# Changing a minibinder against an NmrA-like protein

The target is an NmrA-like family protein from Paenibacillaceae, possibly a single domain of it.

Target sequence: MIIVTGANGKLGRAVVEQLLDRVPAEQIGVSVRDPNQAQELQGRGVRVRRGDFDDAESLHRAFEGASQVLIVSAGIMGEAGIPHGIRQHQAAIDAAKQAGASQVLYTSHMGSSPTSPFAPMIHHAATEELLQASGMAFTSLRNGYYAASVLMLIG

Starting binder: QFDEEKIRAEIKKAADAKGLPLDTKSDGPYTFEEMIKYFAIVIEELSKVPADKLPKALIIDIPVKAQ

Computed backbone of the complex, before any changes:
């Protein structure tokens, strides 16, 4: 089963919609903070379970039977939010490992760097380090600009 | 051993078949919609790979329009 986190958000929901064109709905599960906002997906055959990055037990139930988990990056509010975001991602990685998933995918960014002036890029780099340390096979989906376009982000 | 190379080739082949060429100099940047289609292709292609043949770390860059 393919599990997608954050499926009530713009990115997570869009990924689920595209997966529904490619694989049977019964092979897709979503982990969402509020299952009531995902009832339409459930009506189409997608498994909907509550998964809250701040509630490890909810993630264990949401990730049951996973072969793949797509971790959609948790939002952070500035640099001060990074430690909490790291704990959230660690909890999701731990839950994927405990579920016996063969791989984790993560929505990263091409600007990912521990020395970026932009807090989300620091957060992405830290999450990639968590994935590396987990021992799990992982794929980092780095979207956005080439590294040479960093000036466009500043301007 | 080139397990990563084979996986990248299969992803590229699937993306090309959908009109989303990944690694030509004329490729990208992608729209948000094209990026999402590409994510779904990557997820599907990796689901076909046996666990013992998965690379430990796979980095995929997806250039997206800065609009």
């Amino acid at each position: 089963m393919i599990i997608v986190t954050g499926a009530n958000g713009k990115l997570g929901r869009a990924v689920v919609e595209q997966l529904l064109d490619r694989v049977p709905a019964e092979q897709i599960g979503v982990s969402v903070r509020d299952p009531n906002q995902a009832q339409e997906l459930q009506g189409r055959g997608v498994r909907v379970r509550r998964g809250d990055f701040d509630d490890a037990e909810s993630l264990h139930r949401a990730f049951e039977g996973a072969s793949q988990v797509l971790i959609v990056s948790a939002g952070i509010m500035g640099e001060a939010g990074i430690p909490h975001g790291i704990r959230q991602h660690q909890a999701a990685i731990d839950a994927a490992k405990q579920a016996g998933a063969s791989q984790v995918l993560y929505t990263s960014h091409m600007g990912s760097s521990p020395t970026s002036p932009f807090a989300p890029m620091i957060h992405h780099a830290a999450t990639e380090e968590l994935l590396q340390a987990s021992g799990m096979a992982f794929t980092s989906l780095r979207n956005g600009y080439y590294a040479a376009s960093v000036l466009m982000l500043i301007g | 051993q080139f397990d990563e190379e084979k996986i990248r080739a299969e992803i590229k082949k699937a993306a090309d078949a959908k009109g989303l060429p990944l690694d030509t100099k004329s490729d990208g940047p992608y729209t948000f919609e094209e990026m999402i289609k590409y994510f779904a292709i990557v997820i599907e292609e990796l689901s076909k790979v046996p666990a013992d043949k998965l690379p430990k770390a796979l980095i995929i860059d997806i250039p997206v329009k800065a609009q």

All structures and binding outcomes here are computer predictions, not measurements.

1. The first mutant combined Glu44→Ala in the binder's second helix with Ala66→Ile near its C-terminus. Glu44 had formed a salt bridge with the target's Arg22, while Ala66 had no stable contact. Predicted binding was essentially unchanged, so the starting design remained the parent sequence. Ala44 only grazed the target's Arg22 and Val23, and Ile66 reached its Tyr145. Either the salt bridge was worth little or the new contact offset its loss.

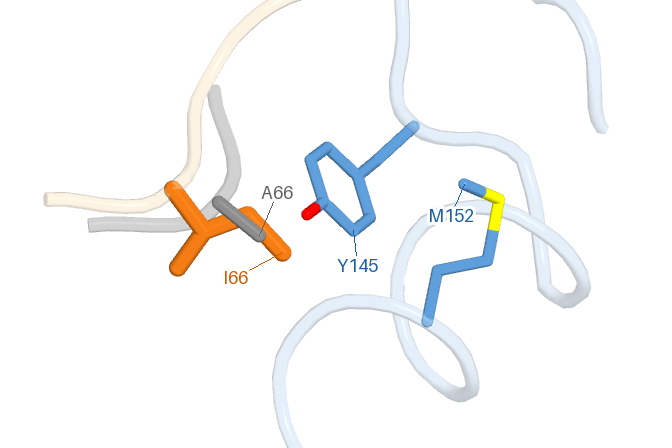
Ala66→Ile near the target's Tyr145 and Met152, with the old side chain in gray, the new one in orange and target residues in blue. The close-ups each come from a single predicted structure, whose polar contacts are dashed; the discussion ignores those that don't recur across predictions.

2. Ile43→Tyr was paired with Ile59→Leu. In the second helix, Ile43 had touched the target's Ile2 and Leu19 and made a backbone hydrogen bond to Gln68; in the second strand, Ile59 had rested on the target's Arg142. The pair was predicted to weaken binding and was dropped. Tyr43 reached further, to the target's Leu70 and Leu105, and hydrogen-bonded to its backbone, while Leu59 made only faint contact. The binder's Leu46 lost its hydrogen bond to the target's Gln103, so the bulky ring may have shifted the helix.

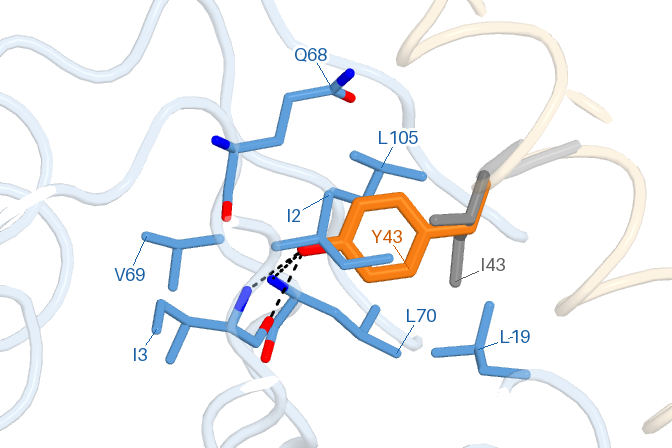
Ile43→Tyr among the target's Ile2, Leu19, Gln68, Leu70 and Leu105.

3. Phe32→Glu replaced a ring in the second helix that had lain against the target's Lys10, Leu11 and Ala14. The change made no real difference to predicted binding and was not kept. Glu32 had no lasting contact with the target, which suggests that the ring had contributed little.

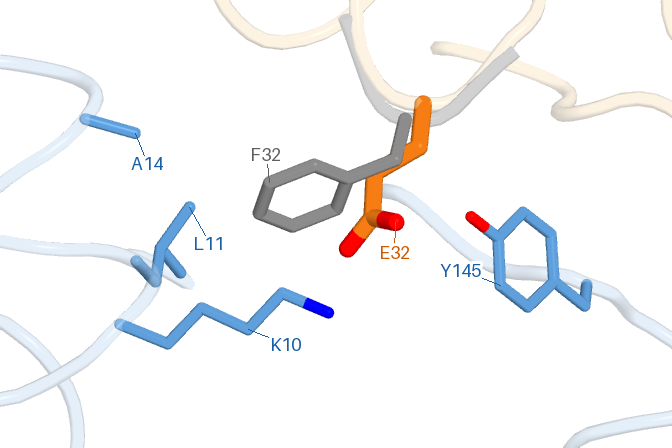
Phe32→Glu beside the target's Lys10, Leu11, Ala14 and Tyr145.

4. Phe32→Met came with Ile59→His, altering the side chains that had met the target's Lys10, Leu11 and Ala14 and its Arg142, respectively. Binding was predicted to stay about level, and the parent sequence stood. Met32 made no stable contact, while His59 touched the target's Phe138 and hydrogen-bonded to Ser140 and Arg142. Neither position seemed to need its original hydrophobic residue.

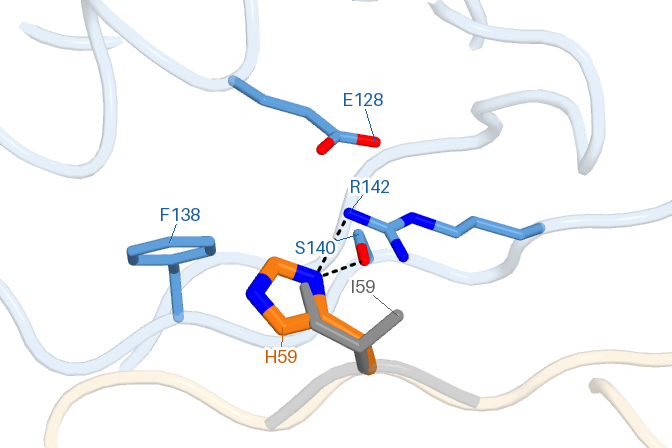
Ile59→His with the target's Glu128, Phe138, Ser140 and Arg142.

5. This mutant carried Ile43→Phe and Ile62→Leu. Ile43 had sat against the target's Ile2 and Leu19, and Ile62, in the second strand, had touched its Asn143 and paired through the backbone with Arg142 and Gly144. Together the changes were predicted to weaken binding, and both were discarded. Phe43 added contacts with the target's Val15, Leu70 and Leu105, but the binder's Phe39 came away from Leu11, Val15 and Asn143. Leu62 kept its backbone bonds but lost Asn143. As with tyrosine, a ring at 43 may have crowded the helix, although neither ring was tested alone.

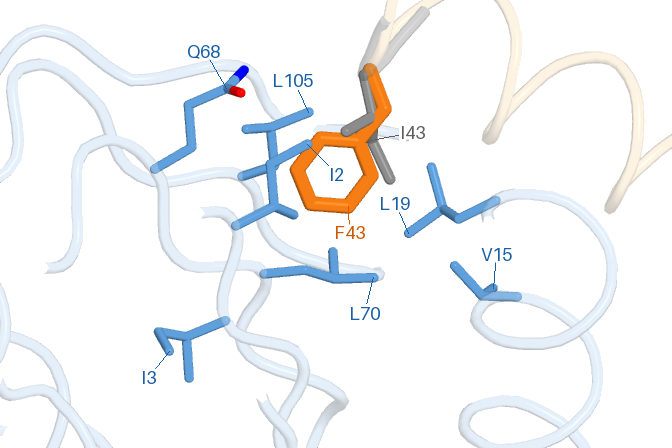
Ile43→Phe among the target's Ile2, Val15, Leu19, Leu70 and Leu105.

6. Ile59→Tyr and Asp61→Glu changed two strand residues that had touched the target's Arg142 and Met110, respectively. Predicted binding held steady, and neither was adopted. Tyr59 spread over the target's Glu128, Phe138, Ser140 and Arg142 and hydrogen-bonded to Gln132, while Glu61 touched both Met110 and Arg142. This face of the binder's strand appeared to tolerate larger side chains without profiting from them.

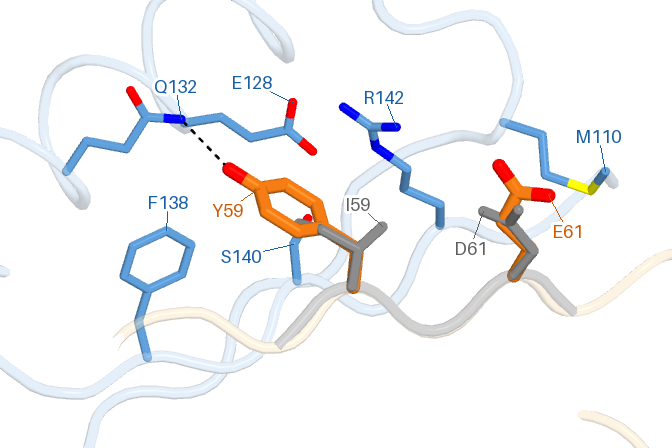
Ile59→Tyr and Asp61→Glu with the target's Met110, Glu128, Gln132, Phe138, Ser140 and Arg142.

7. Phe32→Lys and Glu44→Leu removed the ring beside the target's Lys10, Leu11 and Ala14 and the salt bridge to its Arg22. This mutant was predicted to strengthen binding and became the parent sequence. Lys32 merely brushed the target's Tyr145, whereas Leu44 settled against Leu19, Arg22 and Val23. Leucine can cover those nonpolar surfaces, including the stem of the arginine, as the short alanine could not. That is a plausible source of the gain, but neither change was made alone.

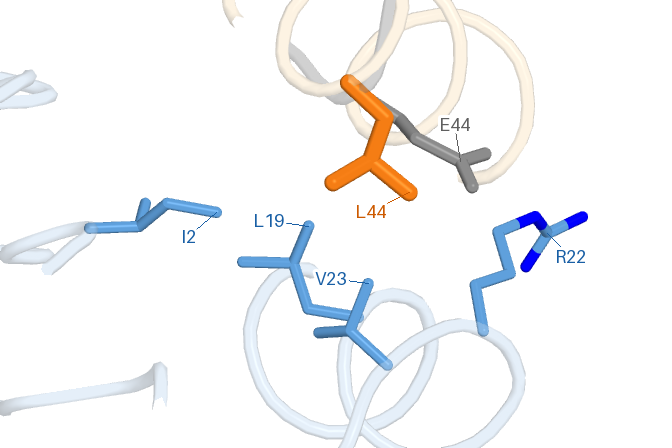
Glu44→Leu beside the target's Ile2, Leu19, Arg22 and Val23.

8. Lys32→Glu reversed the charge of the residue that had skimmed the target's Tyr145. The prediction for binding hardly moved, so Lys32 stayed. Glu32 formed a salt bridge with the target's Lys10, perhaps too exposed to water to be worth much. Position 32 again looked indifferent to its side chain.

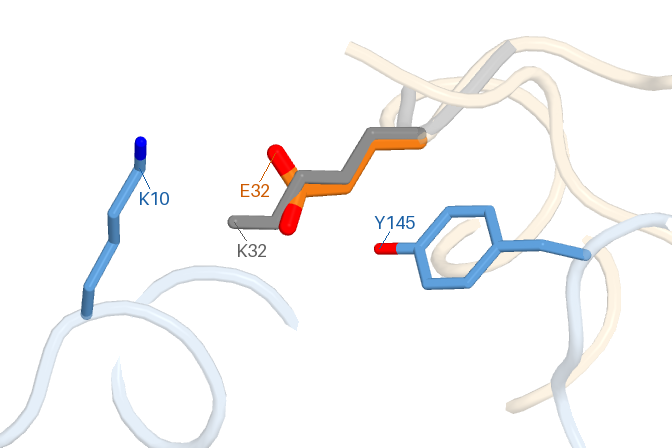
Lys32→Glu with the target's Lys10 and Tyr145.

9. Pro21→Ile altered a residue in the binder's first strand that had no regular contact with the target. It was predicted to strengthen binding and joined Lys32 and Leu44 in the parent sequence. Ile21 made no stable contact either, so the interface did not explain the gain. Isoleucine suits strands and restores the backbone NH that proline lacks, so it may have steadied the binder's own fold.

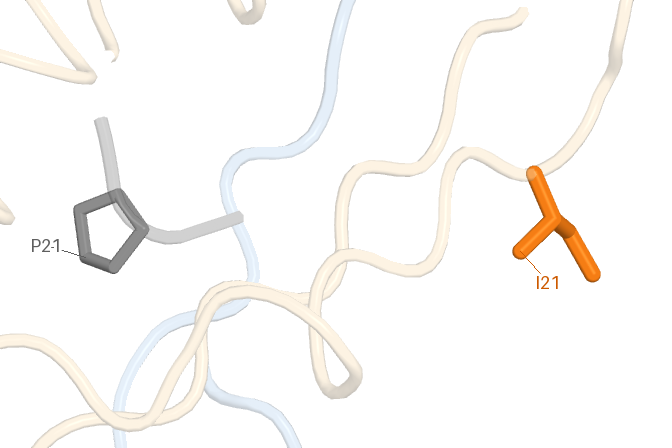
Pro21→Ile, with the old binder laid onto the new pose and no target residue close enough to draw.

10. Leu46→Thr was combined with Val64→Lys. Leu46, in the second helix, had leaned on the target's Thr139 and made a backbone hydrogen bond to Gln103; Val64, just past the second strand, had paired with the backbone of the target's Gly144. The mutant was predicted to weaken binding severely and was set aside. Thr46 hydrogen-bonded to the target's Gln68 and Gln103 but left Thr139. Lys64 touched Gly144 and Tyr145 without the backbone bond, and the binder's Ile62 lost Leu141 and Asn143. Lost nonpolar packing and a loosened strand end could both have contributed.

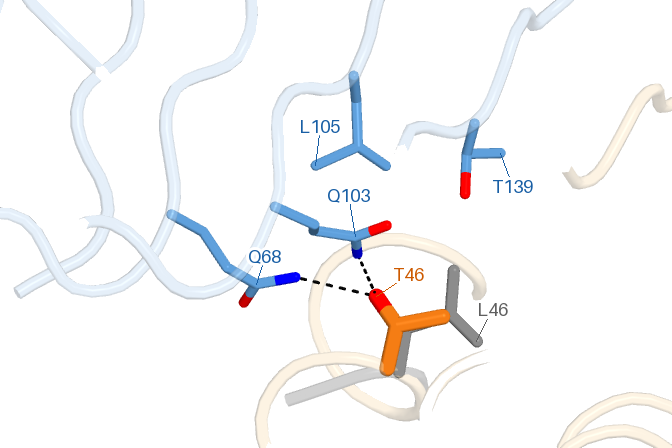
Leu46→Thr near the target's Gln68, Gln103, Leu105 and Thr139.

11. Lys37→Arg kept the positive charge on a helix residue that had touched the target's Gln18. The change was predicted to weaken binding, and Lys37 was retained. Arg37 still touched Gln18, so the contacts offered no explanation.

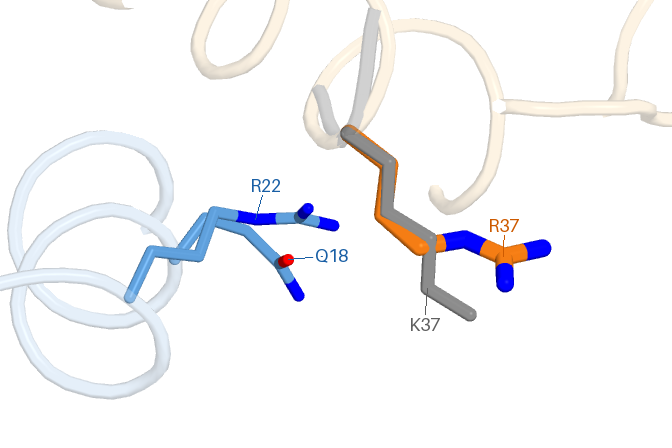
Lys37→Arg beside the target's Gln18 and Arg22.

12. Val42→Leu enlarged a helix residue that had rested on the target's Leu141. Binding was predicted to weaken, leaving the parent sequence in place. Leu42 also reached the target's Leu105, but the binder's Leu46 lost Thr139, its Ile60 lost Leu141, and its Lys56 lost a hydrogen bond to Gly135. The extra bulk probably pushed neighboring binder residues off the target.

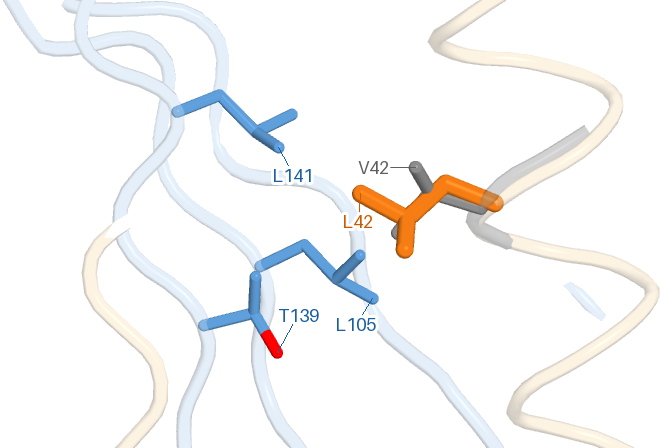
Val42→Leu with the target's Leu105, Thr139 and Leu141.

13. Leu46→His put a polar ring where leucine had met the target's Thr139 and Gln103. It was predicted to weaken binding and was not carried forward. His46 touched and hydrogen-bonded to Gln103 but, like threonine, lost Thr139. The binder's Leu54 and Ile60 also lost the target's Ala137 and Leu141, respectively. Polar bonds here seemed a poor substitute for leucine's nonpolar fit.

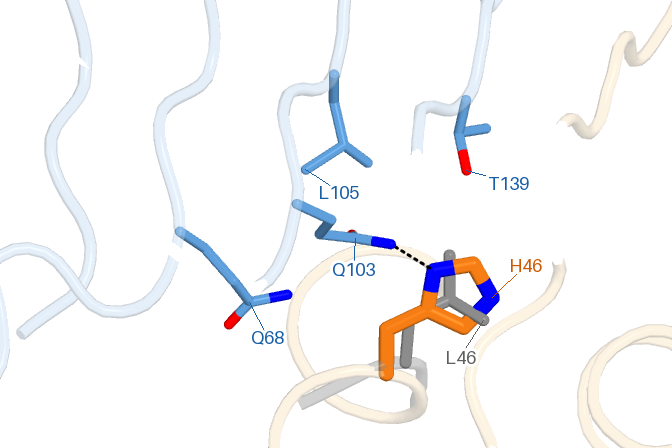
Leu46→His near the target's Gln68, Gln103, Leu105 and Thr139.

14. Glu4→Pro changed a residue in the first helix that, in the parent sequence, had formed a salt bridge with the target's Arg22. The prediction was for weaker binding, so Glu4 remained. Pro4 had no stable target contact. Losing the bridge may have been the cost, though proline could also have disturbed the helix.

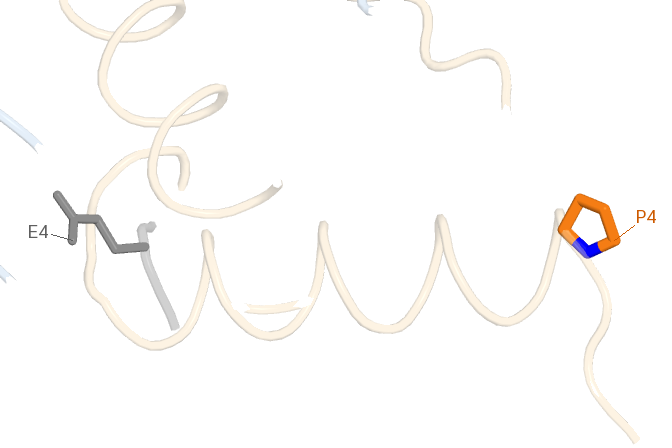
Glu4→Pro, with the old binder laid onto the new pose and no target residue close enough to draw.

15. Asp61→Gln removed the charge from the strand residue that had touched the target's Met110. Predicted binding was much the same, and the change was not kept. Gln61 lightly brushed the target's Met110 and Arg142. Together with the earlier glutamate, this suggested that neither length nor charge mattered much here.

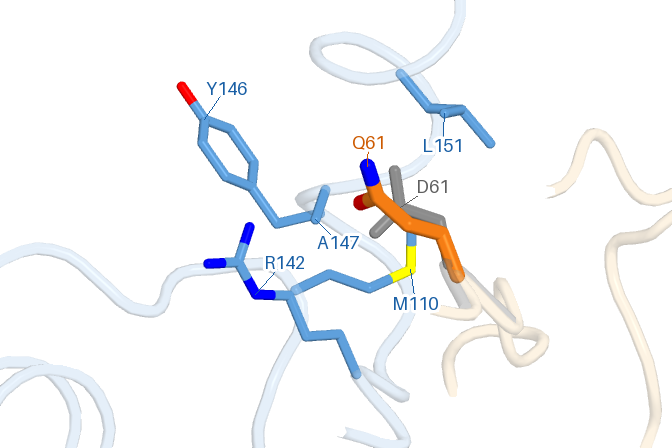
Asp61→Gln near the target's Met110, Arg142 and Tyr146.

16. Lys37→Glu reversed the charge next to the target's Gln18, which the lysine had touched. This was predicted to weaken binding, and the parent sequence was kept. Glu37 still touched Gln18 and gained a salt bridge with the target's Arg22, but the binder's Glu4 lost its own bridge to that arginine. The glutamates may have competed, although that would not explain why arginine at 37 also fared worse.

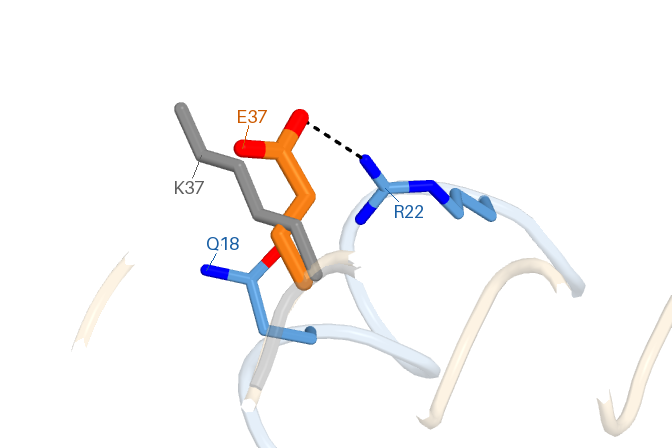
Lys37→Glu beside the target's Gln18 and Arg22.

The best design carried Pro21→Ile, Phe32→Lys and Glu44→Leu. It was predicted to bind far more strongly than the starting binder, with a confidently modelled interface.

Final binder: QFDEEKIRAEIKKAADAKGLILDTKSDGPYTKEEMIKYFAIVILELSKVPADKLPKALIIDIPVKAQ

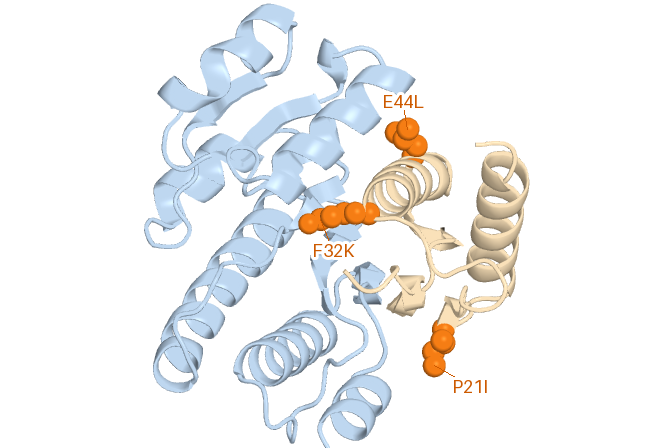
The final complex, with the target in pale blue, the binder in pale orange and the side chains that differ from the start as orange spheres.

For this target, the predictions favor a binder that pairs a strand with the target's backbone from Phe138 to Gly144 and lays a hydrophobic helix beside it. Binder residues Lys56, Leu58, Ile60, Ile62 and Val64 supplied the backbone pairing, with Leu58, Ile60 and Ile62 covering the target's Thr139, Leu141 and Asn143. On the helix, Ile36, Phe39, Ala40 and Ile43 met a largely nonpolar surface that included the target's Ile2, Leu11, Val15 and Leu19.

Closely fitting aliphatic side chains were favored along that helix: valine at 42, isoleucine at 43, leucine at 46 and probably leucine at 44. The predictions also preferred Lys37 beside the target's Gln18, Glu4 within reach of its Arg22, and isoleucine over proline at 21, away from the interface. Binder positions 32, 59 and 61 appeared tolerant. The changes to avoid are extra bulk at 42, polar residues at 46, arginine or glutamate at 37 and proline at 4; rings at 43, leucine at 62 and lysine at 64 are also suspect, though they were tried only in combination. New contacts often brought no predicted gain, especially when existing ones were lost along the way.